Scientist: This site on the divalent-cation tolerance protein CutA, from Candidatus Aminicenantes, mixes acidic side chains with exposed backbone, prolines and aromatic rings. How does a nanobody satisfy both the polar and the greasy parts?

The target sequence is: MTQSNRSPLKTSFSLVLTTVPDQATGESLAHLLLEKRAAACVTIIGGGESFFWWEGKVQKEKELVILIKTKKDNFNQLVELISRHHPYEVPEIIALPIEAGFQPYLEWIKNETSLLNE

The starting nanobody, numbered sequentially rather than by an antibody scheme, is: QVQLVETGGGLVQAGGSLRLSCATSGFTFSRRSLGWYRQAPGKERELVASITRNGVPIYADSVKGRFTISRDNAKNTISLEMNSLKPDDTAVYYCNIYRAFRGPSDNWGQGTQVTVSS

This is the structural model for those sequences.
């Protein structure tokens, strides 16, 4: 099955999400993941607020959302890198499959994540 | 009960150095990430540097190359070595712990004043 000859199907790529408390943490992770070729692109989105239960109360915190574009096969590497370098003991690290994408962009992800850490 | 006591602040001329220390108690130090924050008058508290439970440092861009964060698990302390100080570094400096799933706790200490004169 080739992507160019069929209806859109799940690709070999993932969008991985994590959150960070500040810009410095987000940039540190972005540089790490790119230098290790674990991701092709890391996008930092500010202006987030997370609401959650903590110690019996609903808490509100400002956070930045980190969008990581990579190959599905890199997820375990991402978990290792992020969990070791993230200041949270249990950071959010979740993957969403990329169902379809502009083929030259997907090929770029493949190329940028195929070096060094193999 | 978590306790955080900052020391080492003072008045210093631009270009000078200071070393801040944070004595902690009331939690398992070796399992927690910690950070230094600062707040200047009229501004929000901001991250200066953090250090993960594994000893990985993260720095705000404004202090990279000038400040060094370190931790001593035997003494339950973190330190901030500040070199090449600038007037813009003038602030009250605080240390804090990271929660397991989120950023810094609500348990702020008294802080220590750093004043950099030109």
């Amino acid at each position: 099955m080739t992507q160019s000859n069929r209806s859109p199907l799940k690709t070999s790529f993932s969008l991985v999400l994590t959150t960070v408390p500040d810009q410095a943490t987000g940039e540190s992770l972005a540089h790490l993941l790119l230098e290790k070729r674990a991701a092709a692109c890391v996008t930092i989105i500010g202006g987030g607020e997370s609401f959650f239960w903590w110690e019996g109360k609903v808490q509100k915190e400002k956070e930045l959302v980190i969008l990581i574009k990579t190959k599905k096969d890199n997820f375990n590497q991402l978990v290792e890198l992020i969990s070791r370098h993230h200041p949270y003991e249990v950071p959010e690290i979740i993957a969403l499959p990329i169902e379809a994408g502009f083929q030259p962009y997907l090929e770029w992800i493949k190329n940028e994540t195929s070096l060094l850490n193999e | 009960q978590v306790q955080l006591v900052e020391t080492g602040g003072g008045l210093v001329q631009a270009g000078g150095s200071l070393r801040l220390s944070c004595a902690t108690s009331g939690f398992t130090f070796s399992r927690r990430s910690l950070g230094w924050y600062r707040q200047a008058p009229g501004k929000e508290r901001e991250l200066v540097a953090s250090i993960t439970r594994n000893g990985v440092p993260i720095y705000a861009d404004s202090v990279k190359g000038r400040f060094t964060i370190s931790r001593d698990n035997a003494k339950n302390t973190i330190s901030l070595e500040m070199n090449s100080l600038k007037p813009d570094d003038t602030a009250v400096y605080y240390c804090n712990i990271y929660r397991a799933f989120r950023g810094p706790s609500d348990n702020w200490g008294q802080g220590t004043q750093v004043t950099v004169s030109s």

Colleague: Its CDR2 lies against target residues S83 to E89, while CDR3 reaches the target's aromatic and acidic strand residues. All structures and outcomes here are computed, and none is measured.

Scientist: Tell me what I58R/Y98Q/R99K/F101L does to predicted affinity.

Colleague: Lowers it sharply. Originally, binder I58 rests on target A24, T25 and S28, Y98 on target P87 and Y88, and F101 on target W54 and V90, while R99 pairs with target E61. The variant has no reliable placement. Lost nonpolar packing is plausible, but no single replacement can be blamed.

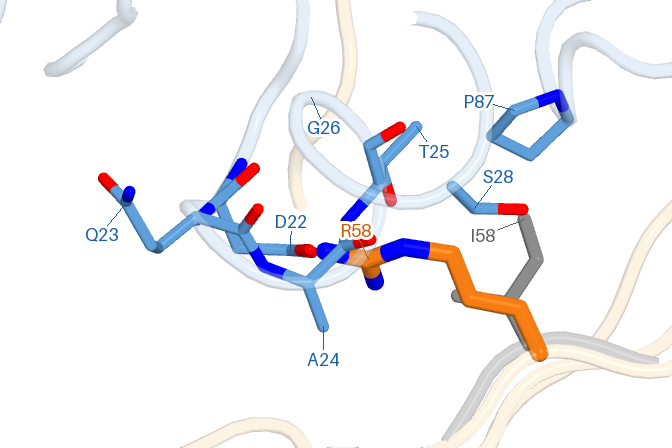
I58R is overlaid on the earlier pose near target A24, T25 and S28, with the old side chain gray, the new orange and the target blue. Each close-up shows one of several predicted models, with close polar atoms joined by dashes; the text follows the consensus of the predictions, so the two can differ.

Scientist: Does T52S/V56A/Y98F/R99Q retain less predicted affinity than the running best?

Colleague: Yes, far less. S52 gains a hydrogen bond to target R84's backbone and A56 still touches target H85. But F98 loses target Y88, and Q99 gives up both the salt bridge to target E61 and packing on target W54. Binder R53 and N54 also lose hydrogen bonds, so the cost may be spread widely.

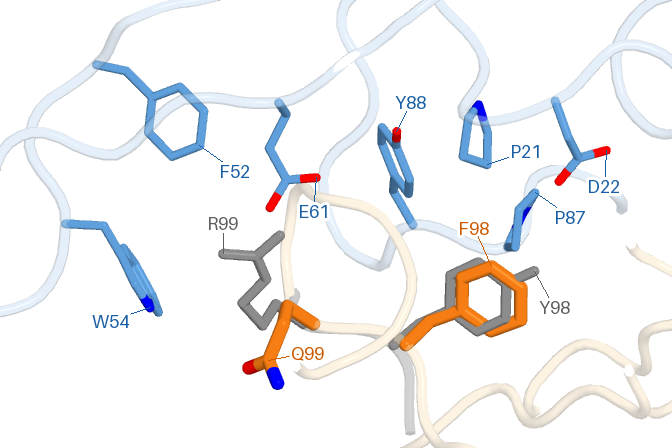
R99Q and Y98F are shown near target W54, E61, P87 and Y88.

Scientist: I'm curious whether N54H/V56I leaves the target bound more firmly in the model.

Colleague: No, about as firmly, so the start remains the running best. Position 54 trades a hydrogen bond to target R84's backbone for packing, and I56 touches target R84 as well as H85. The gains and loss may cancel.

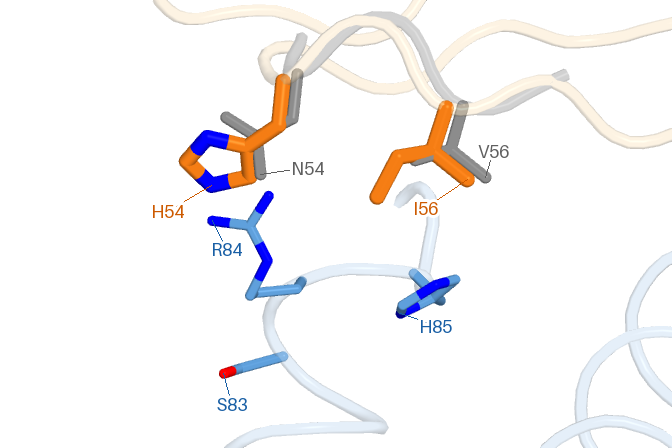
V56I and N54H appear beside target S83, R84 and H85.

Scientist: What does I58Y/Y98R/F101L/G103L do to computed affinity?

Colleague: Lowers it greatly, leaving no dependable pose. Both CDR3 rings that meet the target disappear, position 58 grows against the target helix, and G103, whose backbone bonds to target E61, acquires a side chain. Lost packing and crowding are both possible.

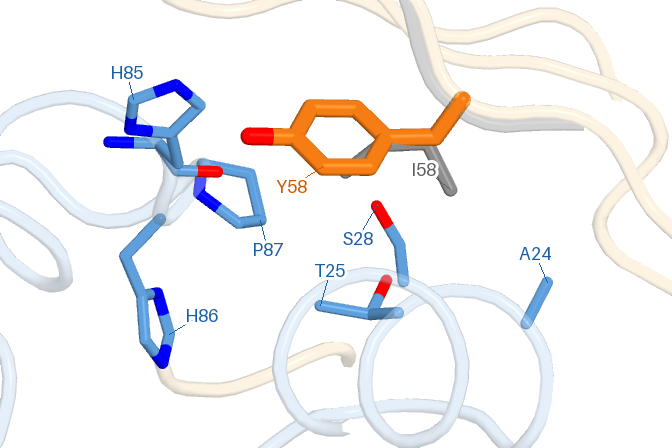
I58Y is overlaid on the earlier pose near target A24, T25 and S28.

Scientist: Is A100E/R102K expected to retain less affinity?

Colleague: No, it holds more, and becomes the running best. E100 keeps the backbone pairing with target E89 and V90 and adds packing on E89, despite their like charges. K102, like the arginine, touches target F52 and forms a salt bridge with target E63. The added packing may help, but this trial cannot separate the replacements.

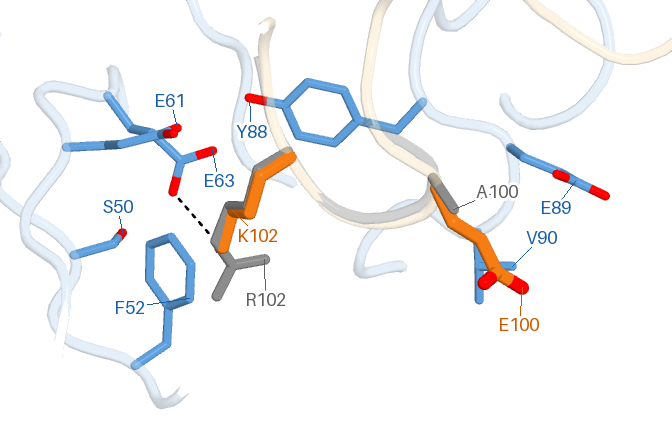
A100E and R102K are shown with target F52, E63, E89 and V90.

Scientist: Does T52Y/R99D bind more firmly in the prediction?

Colleague: No, far less firmly, with no trustworthy placement. In the running best, R99 touches target F52 and W54, bonds to target Q59 and pairs with target E61. Aspartate would put acid against acid, and tyrosine may be too large where T52 meets target H85.

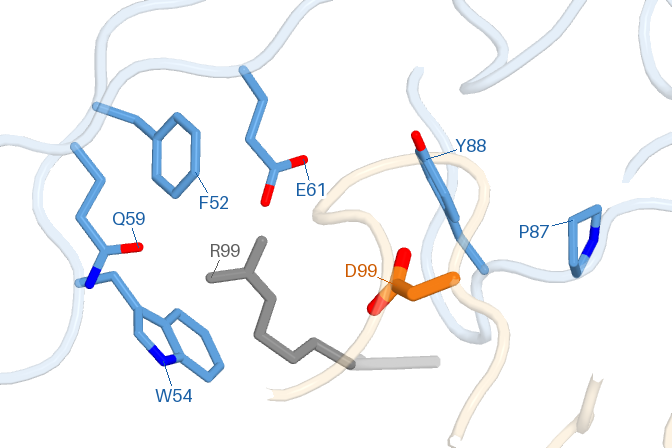
R99D is overlaid on the earlier pose near target F52, W54, Q59 and E61.

Scientist: Tell me what T52I alone does to predicted affinity.

Colleague: Raises it, and I52 is carried forward. Threonine packs against target H85, whereas isoleucine also reaches target P87. A moderately larger nonpolar side chain probably suits these two rings.

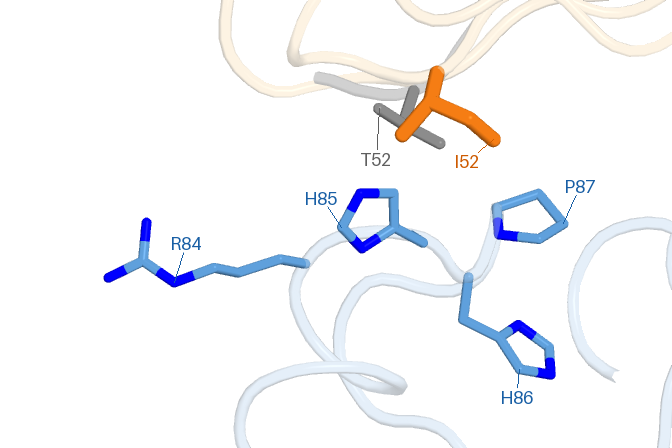
T52I is shown against target R84 through P87.

Scientist: Does Y98H retain less computed affinity?

Colleague: Yes, less. Histidine still touches target P87 and Y88, but a smaller, more polar ring may cover them less well. Binder G103 loses its bond to target E61 while other contacts form, including a salt bridge from binder R32 to target E89, so the contacts alone are inconclusive.

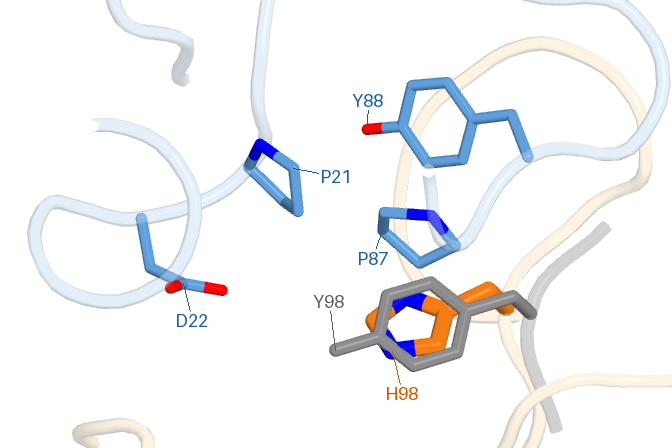
Y98H appears among target P21, D22, P87 and Y88.

Scientist: I wonder whether N54Y/V56Y/Y98F/P104V is predicted to hold the target more firmly.

Colleague: Yes, more firmly, and all four replacements join the running best. Y54 lies against target R84 instead of bonding to its backbone. Y56 keeps target H85 and adds a hydrogen bond to target S28. F98 touches target P21 as well as P87 and Y88, a patch that should suit a nonpolar ring. V104, like proline, only grazes target E61. None earns the credit alone.

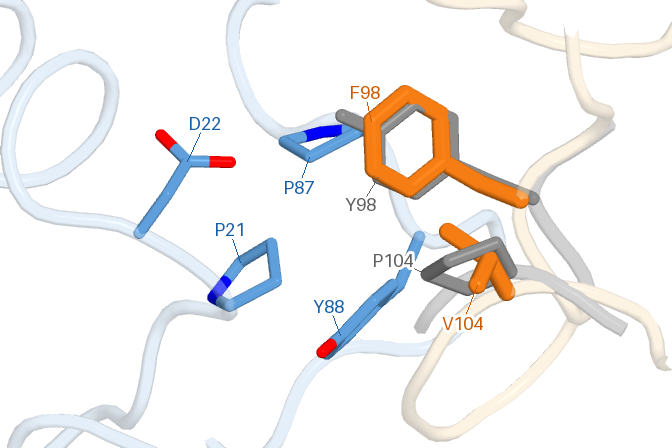
Y98F and P104V are shown with target P21, D22, P87 and Y88.

Scientist: What does Y56D/I58T/R99T/F101Q do to modelled affinity?

Colleague: Lowers it drastically, and no convincing pose remains. Polar side chains replace those covering target H85, the helix around target T25, and target W54 and V90. Threonine also cannot supply R99's salt bridge to target E61.

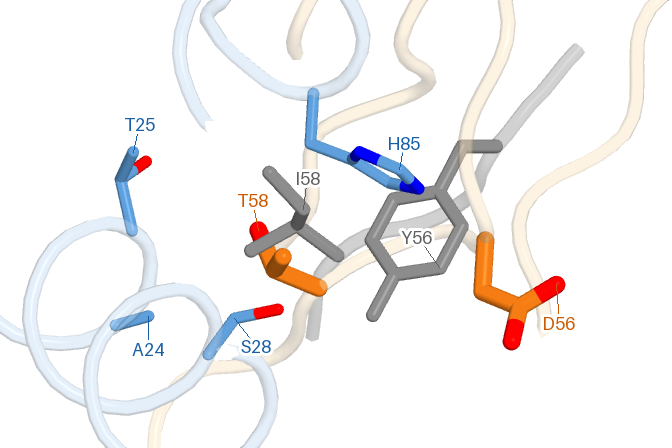
I58T and Y56D are shown near target A24, T25, S28 and H85.

Scientist: Does R32E/F98K retain less predicted affinity?

Colleague: Yes, far less, and its placement is uncertain. R32E reverses a charge paired with target E89, while F98K would push a charge among target P21, P87 and Y88. Either could be costly.

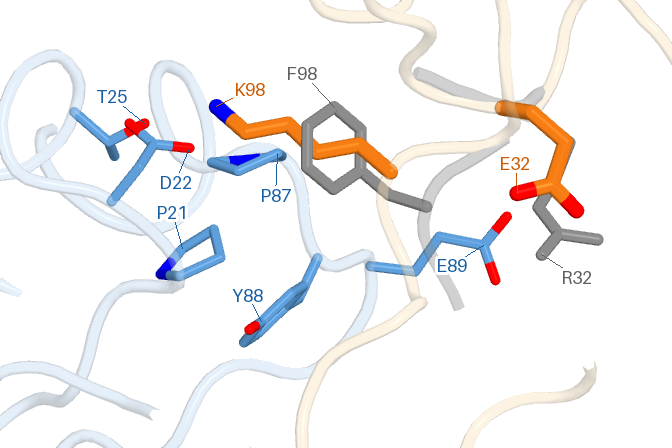
F98K and R32E are overlaid on the earlier pose near target P21, P87, Y88 and E89.

Scientist: Is R31P/R32P/R99K/E100Q expected to bind more firmly?

Colleague: No, less firmly. K99 keeps the salt bridge to target E61, and Q100 the backbone pairing with target E89 and V90. Neither proline makes steady contact, so R32's bridge to target E89 goes. Binder R53 also loses its bonds to the backbone of target S83, H86 and Y88, perhaps because the prolines disturb the neighboring loop.

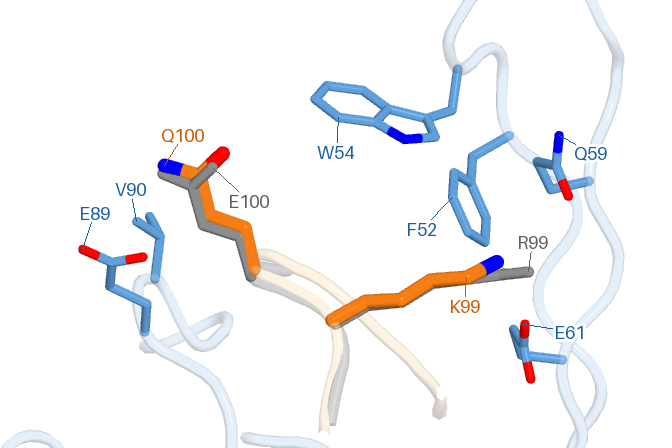
E100Q and R99K appear with target W54, E61, E89 and V90.

Scientist: Tell me what R32H does to computed affinity.

Colleague: Leaves it about unchanged, and R32 stays. Histidine loses the salt bridge to target E89 and makes no lasting contact, which suggests the bridge is dispensable.

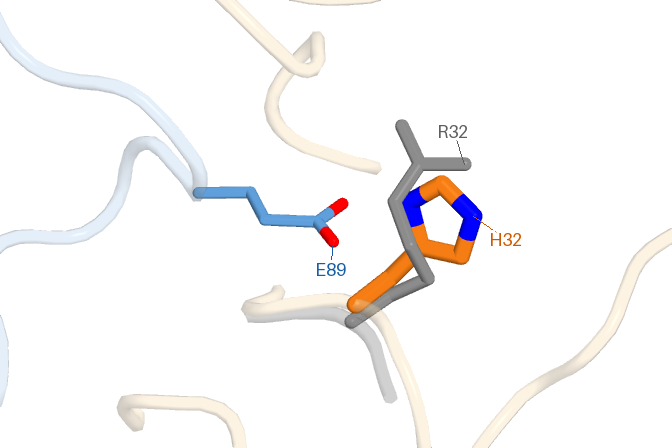
R32H is shown near target E89.

Scientist: Does S50V/Y56F/F98M/F101M retain less affinity in the model?

Colleague: Yes, less. Binder V50 gains contact with target P87, and M101 still meets target W54 and V90. However, F56 loses the bond to target S28, and M98 loses target Y88. Flexible methionines may be poor substitutes for flat rings, though neither is tried alone.

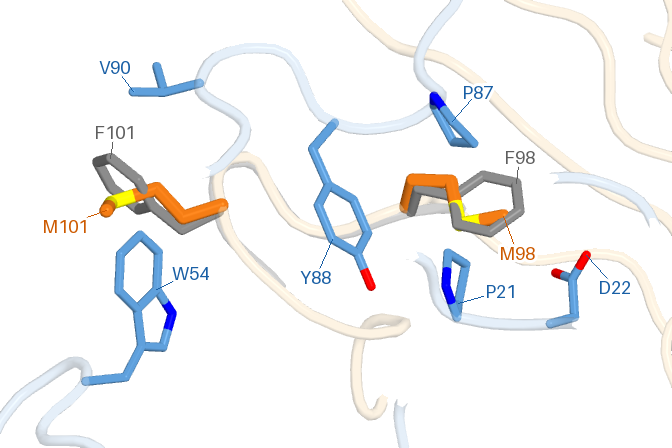
F98M and F101M are shown with target P21, W54, P87, Y88 and V90.

Scientist: I'm curious whether I52L/Y54I/F101I/G103Y gives firmer predicted binding.

Colleague: No, weaker. L52 and I54 keep their predecessors' partners, and Y103 adds packing on target P21 and E61. But I101 loses target V90, binder K102 loses a hydrogen bond to target T19, and binder D106 comes near the like-charged target E61. The new packing apparently fails to compensate.

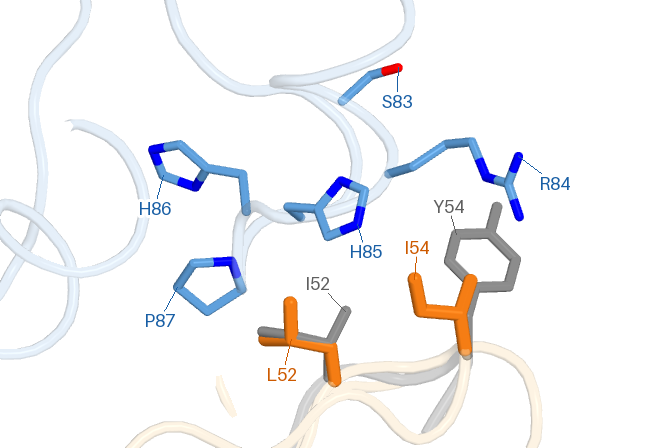
I52L and Y54I appear along target S83 through P87.

Scientist: What does Y56F alone do to expected affinity?

Colleague: Leaves it about the same, so Y56 stays. The ring still rests on target H85, and the lost hydrogen bond to target S28 seems to matter little.

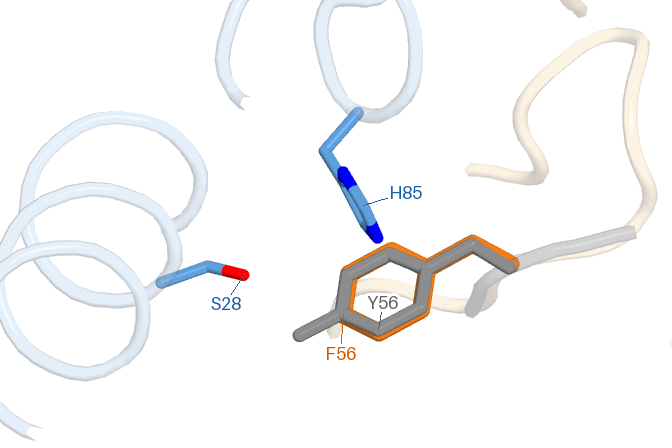
Y56F is shown with target S28 and H85.

Scientist: Does Y56R retain less predicted affinity?

Colleague: Yes, less. Arginine also touches target H85 and loses target S28, so the contacts don't distinguish it from phenylalanine. Its charge or flexibility may be the cost.

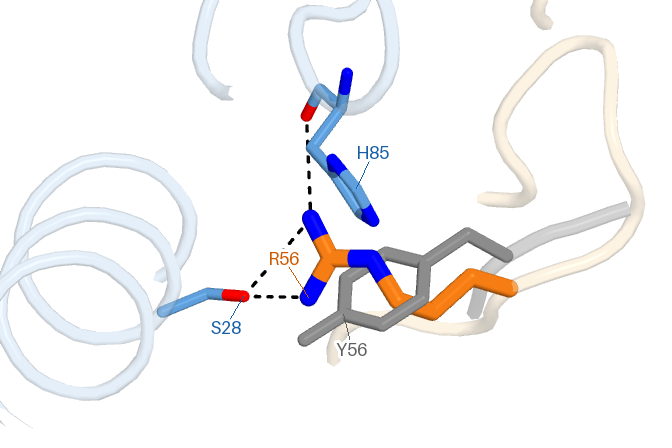
Y56R is shown with target S28 and H85.

Scientist: Which design is best overall?

Colleague: The one carrying T52I/N54Y/V56Y/Y98F/A100E/R102K/P104V. It is predicted to bind far better than the start, with a confidently modelled interface.

Its sequence is: QVQLVETGGGLVQAGGSLRLSCATSGFTFSRRSLGWYRQAPGKERELVASIIRYGYPIYADSVKGRFTISRDNAKNTISLEMNSLKPDDTAVYYCNIFREFKGVSDNWGQGTQVTVSS

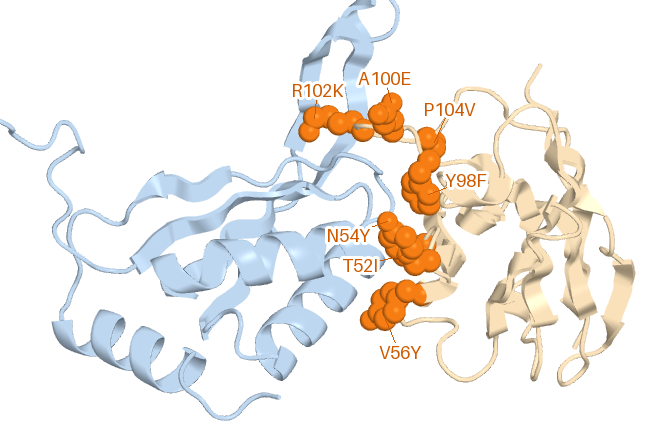
The final complex shows the target in pale blue and the binder in pale orange, with replaced side chains as orange spheres.

Scientist: So what does this target want from a binder?

Colleague: The predictions favor nonpolar cover around target H85 and P87. That means isoleucine at binder position 52, the only gain traced to a single replacement, an uncharged residue such as tyrosine or phenylalanine at 56, and one of those rings at 98. They also favor keeping I58 on the target helix and F101 on target W54 and V90, although that evidence comes from combined replacements.

Around this packing, the favored designs place positive side chains at 99 and 102 against target E61 and E63. Binder R53 and the backbone of position 100 satisfy the target's exposed backbone. The salt bridge from 32 and the hydroxyl at 56 appear optional.

The predictions disfavor histidine at 98 and arginine at 56. Less directly, they argue against charge at 98, losing the positive charge at 99, removing the ring at 101, and prolines at 31 and 32.